Designing an antibody Fv against a CsbD-like domain-containing protein from Ferrovibrio

Target sequence: MPSWDRIEGNWKQFTGKVQERWGELTNDDLDIIAGRREQLVGKIQERYGIVTDQAERQVAAWMNDLVDADSRARPKPSKH

Starting antibody, heavy-chain and light-chain variable domains: VH: QVQLQESGPGLVKPSQTLSLTCSFSGFSLSLDVLAIGWIRQPSGKGLEWLAYIFGFDHKRYNPSLKSRLTISKDTSKNQVSLKITSVTAADTAVYFCARRRRRAFDYWGQGTLVTVSS VL: DIQMTQSTSSLSASVGDRVTITCRASQRIKNGLAWYQQKPGKAVKLLIYYASRLQSGVPSRFSGSGSGTDYTLTISSLQQEDFATYFCQQTWSITPTFGQGTKLEIK

Predicted structure:
Amino acid sequence: MPSWDRIEGNWKQFTGKVQERWGELTNDDLDIIAGRREQLVGKIQERYGIVTDQAERQVAAWMNDLVDADSRARPKPSKH
Amino acid sequence: QVQLQESGPGLVKPSQTLSLTCSFSGFSLSLDVLAIGWIRQPSGKGLEWLAYIFGFDHKRYNPSLKSRLTISKDTSKNQVSLKITSVTAADTAVYFCARRRRRAFDYWGQGTLVTVSS
Amino acid sequence: DIQMTQSTSSLSASVGDRVTITCRASQRIKNGLAWYQQKPGKAVKLLIYYASRLQSGVPSRFSGSGSGTDYTLTISSLQQEDFATYFCQQTWSITPTFGQGTKLEIK
Repeated sequence: MPSWDRIEGNWKQFTGKVQERWGELTNDDLDIIAGRREQLVGKIQERYGIVTDQAERQVAAWMNDLVDADSRARPKPSKH
Repeated sequence: QVQLQESGPGLVKPSQTLSLTCSFSGFSLSLDVLAIGWIRQPSGKGLEWLAYIFGFDHKRYNPSLKSRLTISKDTSKNQVSLKITSVTAADTAVYFCARRRRRAFDYWGQGTLVTVSS
Repeated sequence: DIQMTQSTSSLSASVGDRVTITCRASQRIKNGLAWYQQKPGKAVKLLIYYASRLQSGVPSRFSGSGSGTDYTLTISSLQQEDFATYFCQQTWSITPTFGQGTKLEIK
């Protein structure tokens, strides 16, 4: 399971995936976040108008999806 | 396949409430990264955004029209509705619903014409 | 509100031409820009998002560029089916706003 320290240390490698998950985040938002979990949660709350618990759950689910994607070969898009 | 389709009354009398429904398929609003928006286009004119709604019921309205607009959803039916109160001839337009993703509208319905006339 | 201006309302070109359509924002929008194609009787089609990223299923002859307040849509070799009206939209703010459109007519 990737730790948040790894995401923070490699933030530029993750910004594309973050913006794919939360497309309401701007490039400025990603710069402000700079890999910090609390900043990401805050920007999700701001852009989507949701409460902290909801934003935290979204981030936790996203982290789990990263683990799943890392642990298996990425299939080519085929018949889906 | 992502699809959206608008339905509306065609003709509405001034001062009445205009009600529109967007029916969509091929995706779910319960994923919360997506929203459904309403955009209108008067004949021979540009596009005007009206509102959008996310799966968690977070809503945004065009500030110049906010007092007259209500957007709502029924996720069990894959429908989003827009109401516009106190309509006038200025509300005559083609009304589109569209999916909002990445702050753009990536799929649109064909539009439905609404005419406000006595 | 961020105003979007397409200074050219109508443009004529021939099949095979390279065509550029411009869009200017009233403030910097940091690549928060989308391009749309509208044809009579058809659903509006997204072409470009984030100023330069091609939407899936859009032909590679379409490209977007620009920064700050000035953005362009380019069609590298105009085809007969590209006759349409093209709109820009700023995607920077939570309040979407659109340009007034540029109608592309084939000579």

The site on this CsbD-like protein spans helices and loops. One stretch, from Gln19 to Asp31, is rich in acidic residues, while another, from Glu46 to Gln58, offers the nonpolar surfaces of Tyr48 and Ile50. At the start, arginines in CDR-H3 meet target Glu20 and Glu24, CDR-H2 covers target Tyr48 to Ile50, and heavy-chain Asp32 pairs with target Arg21. The light chain reaches target Gln19, Thr26 and Asp28.

All structures and effects here are computed predictions, judged at the interface, and none is measured. Residues are numbered sequentially along each chain. Each mutant is built on and compared with the reference, the best design so far.

1. Is heavy-chain F54L + light-chain W92E favourable for binding? Result: favourable, as predicted. In CDR-L3, Trp92 rests against target Thr26 and Asp28, whereas Glu92 hydrogen-bonds to Thr26 and the Asp28 backbone, which may suit this polar patch better. In CDR-H2, Leu54 keeps the phenylalanine's contacts with target Glu24 and Tyr48. Heavy-chain Phe56 also gains contact with target Gln54, and light-chain Lys30 with target Asn27. The substitutions share the credit, and both enter the reference.

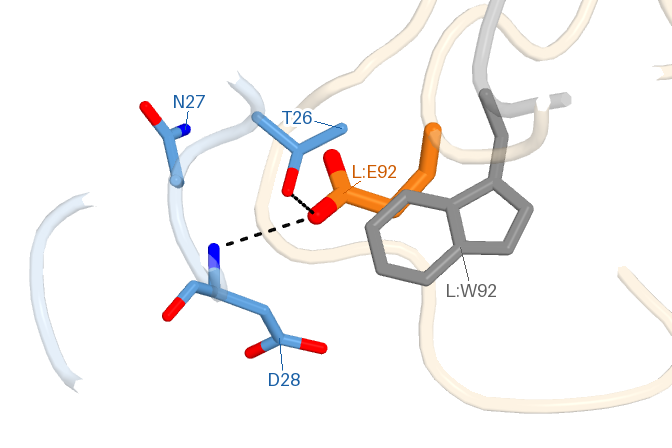
Light-chain W92E, with the old side chain in gray, the new one in orange and target Thr26, Asn27 and Asp28 in blue. Each close-up shows one of several predicted models, with close polar atoms joined by dashes; a bond that most other predictions lack is treated as absent in the text.

2. How does heavy-chain L54D + F56Y with light-chain T91A + E92Y affect recognition? Result: predicted recognition suffers badly. In the reference, heavy-chain Leu54 and Phe56 cover target Tyr48 and Ile50, light-chain Thr91 grazes target Thr26, and light-chain Glu92 supplies hydrogen bonds. The mutant cannot be placed reliably, so its contacts are unknown. One plausible cost is putting an aspartate beside the negative charge of target Glu24. The reference stays.

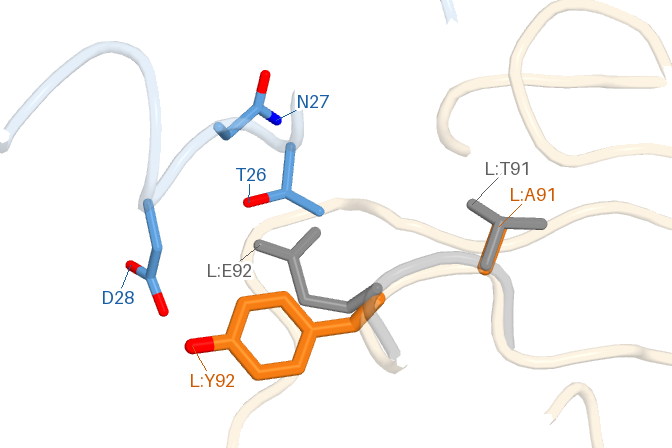
Light-chain T91A + E92Y, laid onto the reference pose near target Thr26, Asn27 and Asp28.

3. Is heavy-chain L54F + R100L likely to gain or lose affinity? Result: a large loss is expected. Leucine cannot reproduce the salt bridge from Arg100 in CDR-H3 to target Glu24, and no dependable complex emerges. Heavy-chain Phe54 already fits against target Glu24 and Tyr48 in the starting design, so the missing positive charge is the likelier cause. Neither substitution is kept.

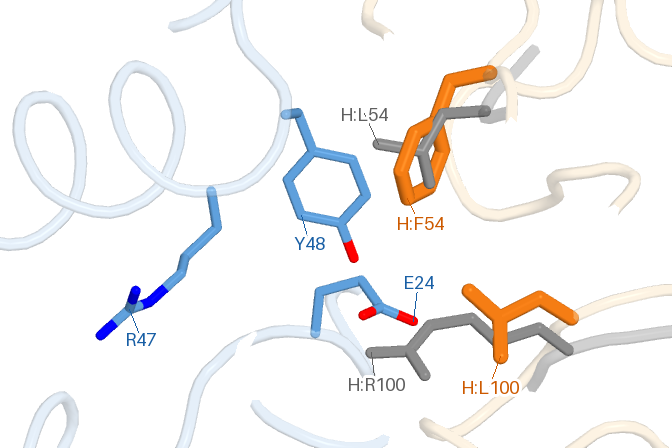
Heavy-chain L54F + R100L with target Glu24, Arg47 and Tyr48.

4. Is heavy-chain D32M + F56D + D57G with light-chain K30R tolerated? Result: no, predicted affinity falls sharply. In the reference, Asp32 in CDR-H1 forms a salt bridge with target Arg21 and a hydrogen bond with Gln58, while heavy-chain Phe56 lies against target Ile50 and Gln54. Removing a paired charge and placing a new one at a nonpolar patch could both hurt, though the mutant's position is uncertain. The other changes look milder: heavy-chain Asp57 has no stable contact, and K30R keeps a positive charge for target Asp28 and Asp31. The reference stands.

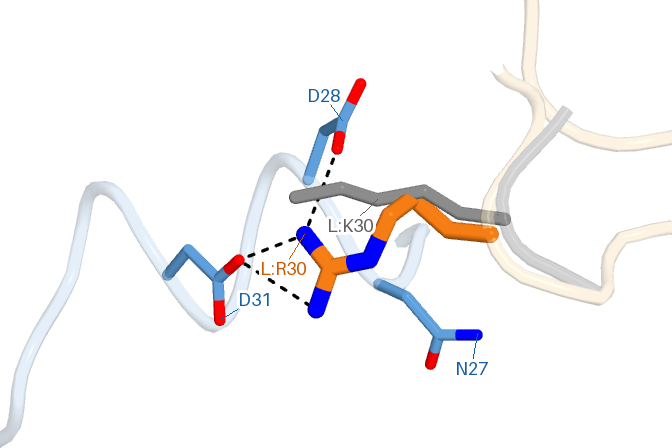
Light-chain K30R with target Asn27, Asp28 and Asp31.

5. What happens to binding with heavy-chain L54M + H58N + R103F and light-chain K30R? Result: modelled binding gets much weaker. Heavy-chain Arg103 hydrogen-bonds to the backbone of target Gly23 and Leu25 in the reference, which a phenylalanine side chain cannot do. Replacing heavy-chain His58 may also loosen the fit against target Tyr48 and Gly49. L54M and K30R are more conservative, but without a trustworthy structure the blame is hard to divide. The mutant is dropped.

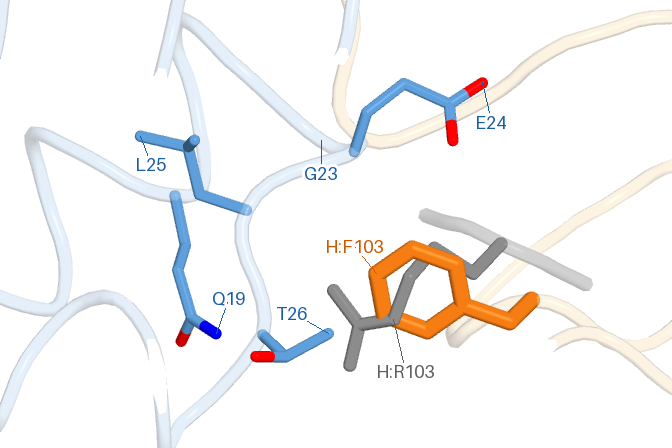
Heavy-chain R103F with target Gln19 and Gly23 to Thr26.

6. What is the binding outcome of heavy-chain D32L + F56D? Result: severely impaired binding is predicted. Leucine has no charge to offer target Arg21, and aspartate is a poor partner for the hydrocarbon side chain of target Ile50. The new contacts cannot be resolved, but the resemblance to mutant 4 suggests that at least one of these positions is sensitive. The reference is unchanged.

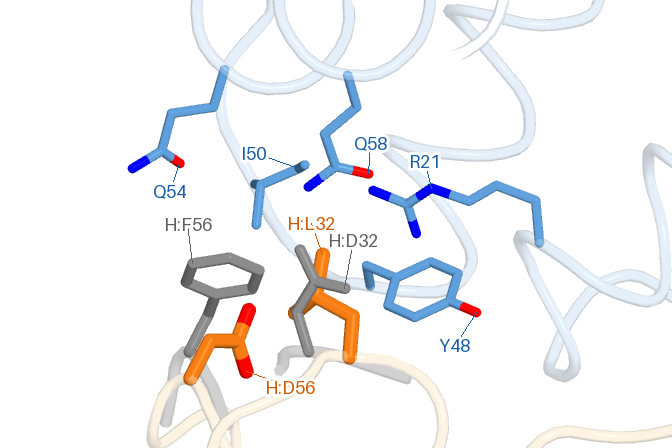
Heavy-chain D32L + F56D with target Arg21, Tyr48, Ile50, Gln54 and Gln58.

7. Is heavy-chain L34F with light-chain E92S + I94D favourable or unfavourable? Result: the prediction is favourable. In CDR-L3, Ile94 only brushes target Arg47, whereas Asp94 forms a salt bridge with it. Neighbouring Ser92 gives up the glutamate's hydrogen bonds, and heavy-chain position 34 has no lasting contact before or after. Heavy-chain Arg103 trades its earlier backbone bonds for a salt bridge and backbone hydrogen bond with target Glu24, while approaching the like charge of target Arg47. Heavy-chain Arg60 loses a bond to the target Glu46 backbone. The new charge pairs plausibly outweigh these costs, and all three substitutions carry forward.

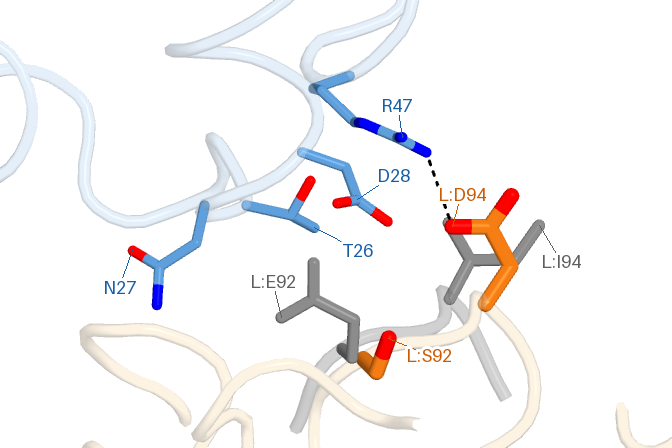
Light-chain E92S + I94D with target Thr26, Asn27, Asp28 and Arg47.

8. What does heavy-chain S30D + light-chain N31D do to recognition? Result: predicted recognition is essentially the same. Heavy-chain position 30 makes no consistent contact with either side chain, and light-chain position 31 only skims target Asn27 in both designs. The added charges seem too peripheral to matter, and they are not adopted.

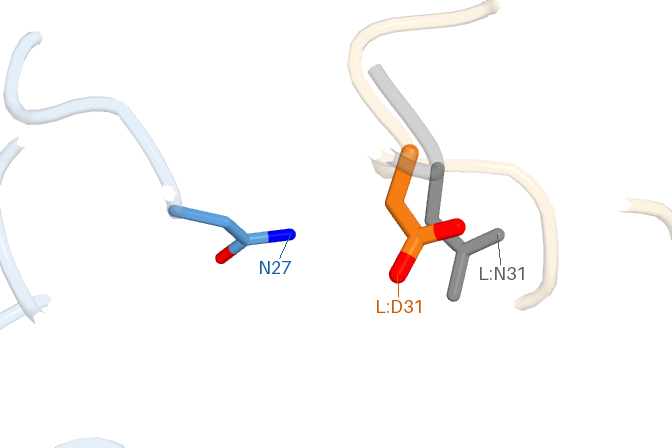
Light-chain N31D beside target Asn27.

9. Should heavy-chain D32F + R103N gain or lose affinity? Result: it is predicted to lose a great deal. Heavy-chain Phe32 nestles against target Trp22, Tyr48 and Gln58 and adds backbone hydrogen bonds, but the salt bridge to Arg21 disappears. Heavy-chain Asn103 keeps the bond to the target Glu24 backbone while losing the salt bridge and the Thr26 contact. Extra packing apparently fails to replace charge pairing here. The reference stays.

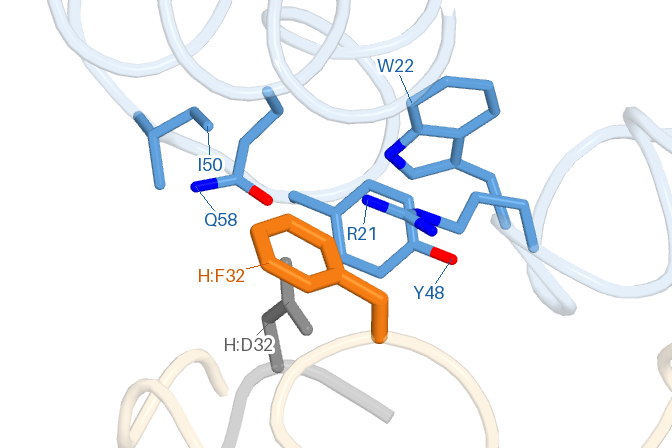
Heavy-chain D32F with target Arg21, Trp22, Tyr48, Ile50 and Gln58.

10. Is heavy-chain F56Q + R103Y tolerated without loss of affinity? Result: no, computed affinity drops steeply. Glutamine offers target Ile50 less nonpolar surface than phenylalanine does, and tyrosine lacks the charge that pairs arginine with target Glu24. Either could explain the loss, although the mutant settles into no reliable arrangement. Both are discarded.

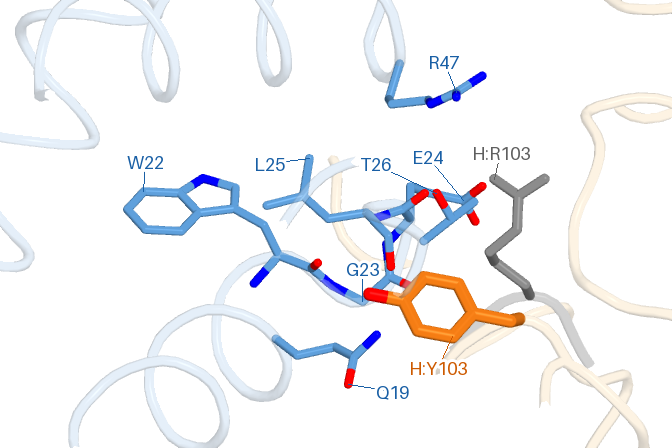
Heavy-chain R103Y, overlaid on the reference pose with target Gln19, Trp22 to Thr26 and Arg47.

11. What happens to binding if we go with heavy-chain R100M + R103E? Result: it is expected to become far weaker. Both arginines form salt bridges with target Glu24 in the reference. Neutralising one and reversing the other probably turns attraction into repulsion, though the predicted complex is too uncertain to show it. The reference holds.

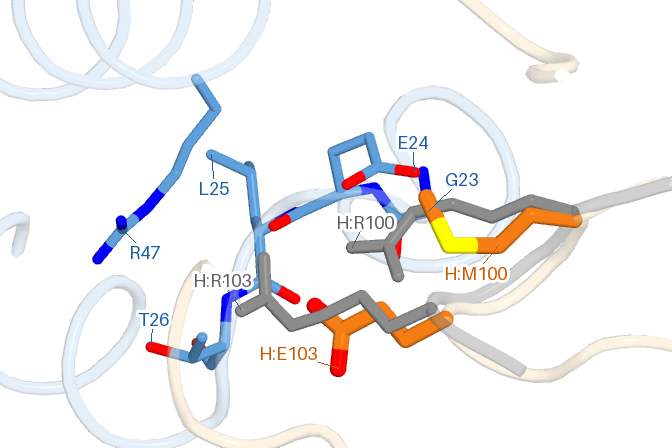
Heavy-chain R100M + R103E, superimposed on the reference pose with target Gly23 to Thr26 and Arg47.

12. How would you characterise heavy-chain F56L + D57G + R102H + A104T? Result: improved binding is predicted. In CDR-H3, Arg102 only grazes target Gly23 in this reference, whereas His102 sits against Glu20 and Gly23. In CDR-H2, Leu56 stays nonpolar but touches target Ile50 and Gln54 more lightly than phenylalanine. Heavy-chain positions 57 and 104 still make no steady contact, and light-chain Tyr50 moves its hydrogen bond from target Gly23 to Gln19. These mixed changes do not clearly explain the gain. All four substitutions join the reference.

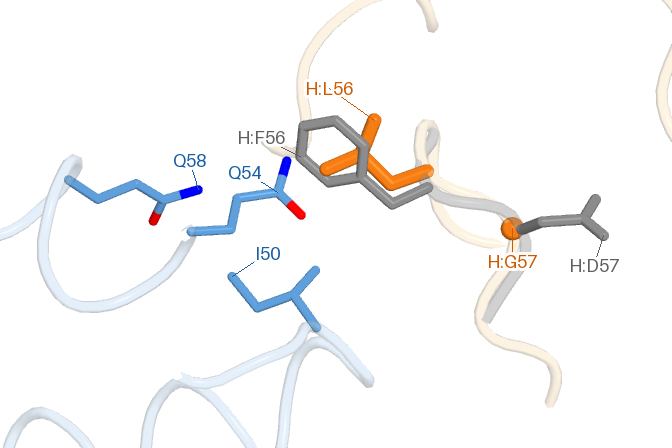
Heavy-chain F56L + D57G with target Ile50, Gln54 and Gln58.

13. Is heavy-chain R101L + R103K favourable for binding? Result: the prediction is strongly unfavourable. In the reference, heavy-chain Arg101 forms a salt bridge with target Glu20, which leucine cannot make. Lysine keeps the charge at position 103 but may not match arginine's ability to engage both the side chain and backbone of target Glu24. No credible placement is available to separate these possibilities, and the reference stays.

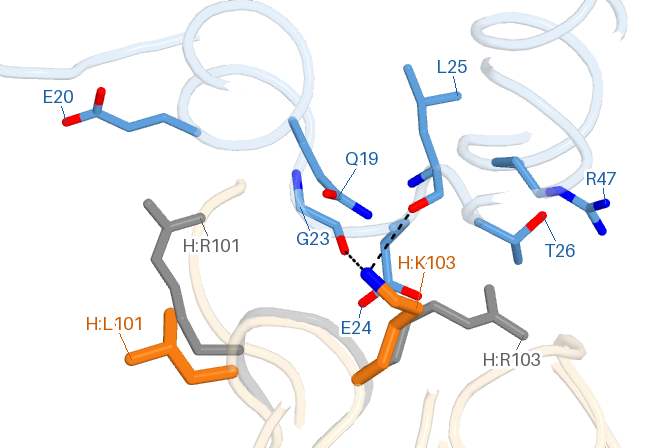
Heavy-chain R101L + R103K with target Gln19, Glu20, Gly23 to Thr26 and Arg47.

14. How does heavy-chain A35G + H102R affect recognition? Result: modelled recognition improves. The restored Arg102 exchanges histidine's packing against target Glu20 and Gly23 for a salt bridge with Glu20, a natural match for this acidic stretch. Position 35 in CDR-H1 has no stable contact either way, but glycine could help indirectly, so arginine cannot take sole credit. Heavy-chain Asp32 loses contact with target Tyr48, and light-chain Tyr50 loses its hydrogen bond to target Gln19. This mutant becomes the reference.

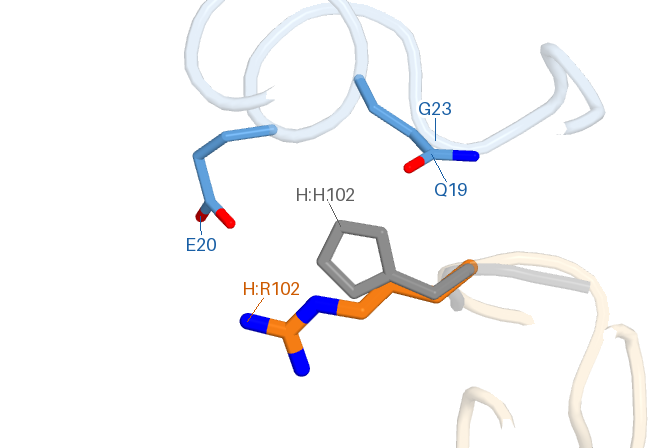
Heavy-chain H102R with target Gln19, Glu20 and Gly23.

15. Is heavy-chain D32L + L54Y + L56D with light-chain D94W likely to gain or lose affinity? Result: a major loss is predicted. The mutant removes the aspartates that pair with target Arg21 and Arg47. It also swaps the leucines against target Tyr48 and Ile50 for a bulkier and a charged residue, respectively. Any of these could contribute, and the bound geometry remains unresolved. None is kept.

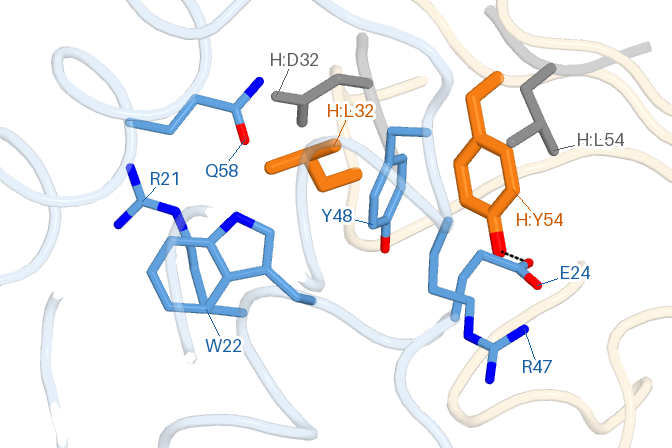
Heavy-chain D32L + L54Y with target Arg21, Trp22, Glu24, Arg47, Tyr48 and Gln58.

16. Is heavy-chain D32K + R100Y with light-chain K30N tolerated? Result: no, expected affinity is far lower. The reference has salt bridges from heavy-chain Asp32 to target Arg21, heavy-chain Arg100 to target Glu24, and light-chain Lys30 to target Asp28 and Asp31. The replacements cannot keep them, and the new lysine may repel Arg21, though the mutant's placement is unreliable. The reference stands.

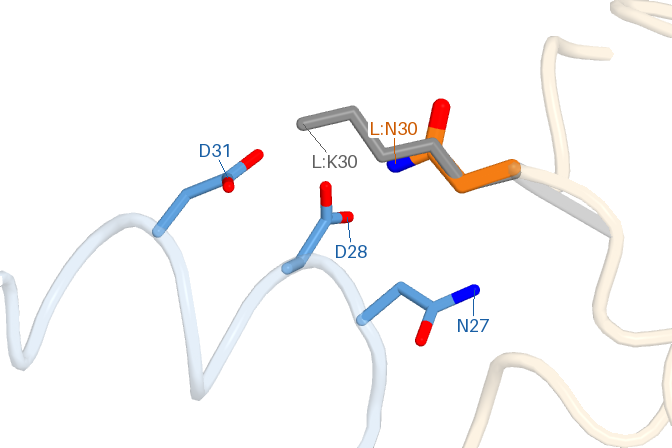
Light-chain K30N, laid onto the reference pose with target Asn27, Asp28 and Asp31.

17. What happens to binding with heavy-chain V33Q + light-chain K30Q? Result: predicted binding is roughly unchanged. In CDR-L1, Gln30 loses the lysine's salt bridges but keeps a backbone hydrogen bond with target Asn27, lies against Asn27 and Asp28, and hydrogen-bonds to Asp31. These contacts may compensate for the lost charge. Heavy-chain Gln33 gives up only a faint touch on target Arg21, while light-chain Asp94 comes near the like charge of target Glu24. The reference is retained.

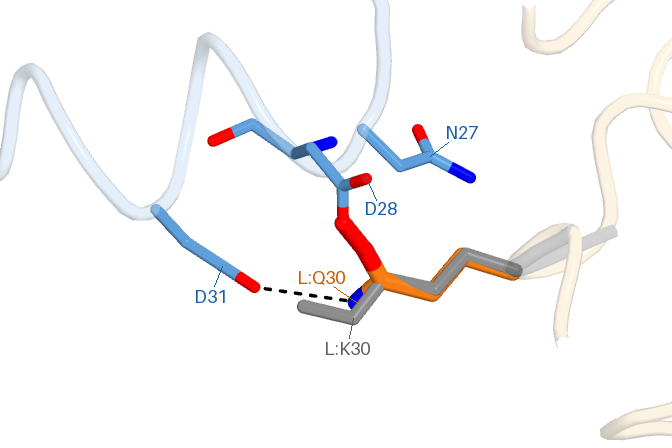
Light-chain K30Q with target Asn27, Asp28 and Asp31.

The best design is mutant 14, carrying heavy-chain L34F + A35G + F54L + F56L + D57G + A104T and light-chain W92S + I94D relative to the start. It is predicted to bind far better than the starting antibody, with a confidently modelled interface.

Final sequence: VH: QVQLQESGPGLVKPSQTLSLTCSFSGFSLSLDVFGIGWIRQPSGKGLEWLAYILGLGHKRYNPSLKSRLTISKDTSKNQVSLKITSVTAADTAVYFCARRRRRTFDYWGQGTLVTVSS VL: DIQMTQSTSSLSASVGDRVTITCRASQRIKNGLAWYQQKPGKAVKLLIYYASRLQSGVPSRFSGSGSGTDYTLTISSLQQEDFATYFCQQTSSDTPTFGQGTKLEIK

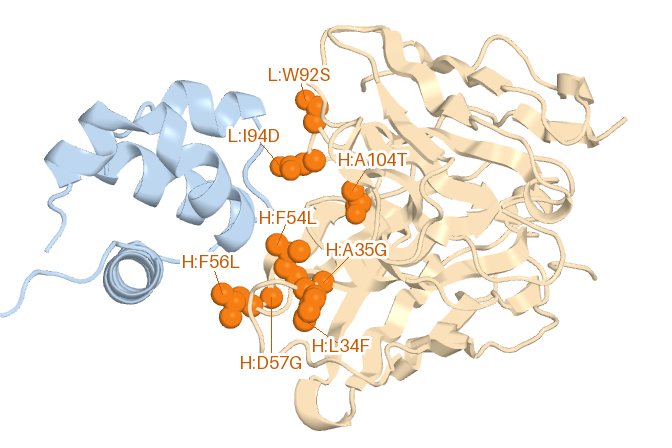
The whole final complex, with the target in pale blue, the antibody in pale orange and side chains that differ from the start as orange spheres.

The predictions favour a binder that matches this target's charges locally. Heavy-chain Arg100 and Arg103 pair with target Glu24, and heavy-chain Arg101 and Arg102 with target Glu20, although position 102 also accommodates histidine. Aspartates at heavy-chain 32 and light-chain 94 answer target Arg21 and Arg47. Against target Tyr48 to Ile50, the favoured surface is nonpolar at heavy-chain 54 and 56, where leucine suffices, with His58 alongside. The light-chain edge appears more forgiving: Lys30 pairs with target Asp28 and Asp31, but glutamine seems able to stand in, and position 92 does not need a large ring.

The predictions argue against replacing heavy-chain Asp32, Arg100, Arg101 or Arg103, and against putting aspartate at heavy-chain 54 or a polar side chain at 56. Every mutant with such a change is predicted to bind far worse. Because substitutions always come in groups here, the case is strongest for the recurring changes at heavy-chain 32, 56, 100 and 103.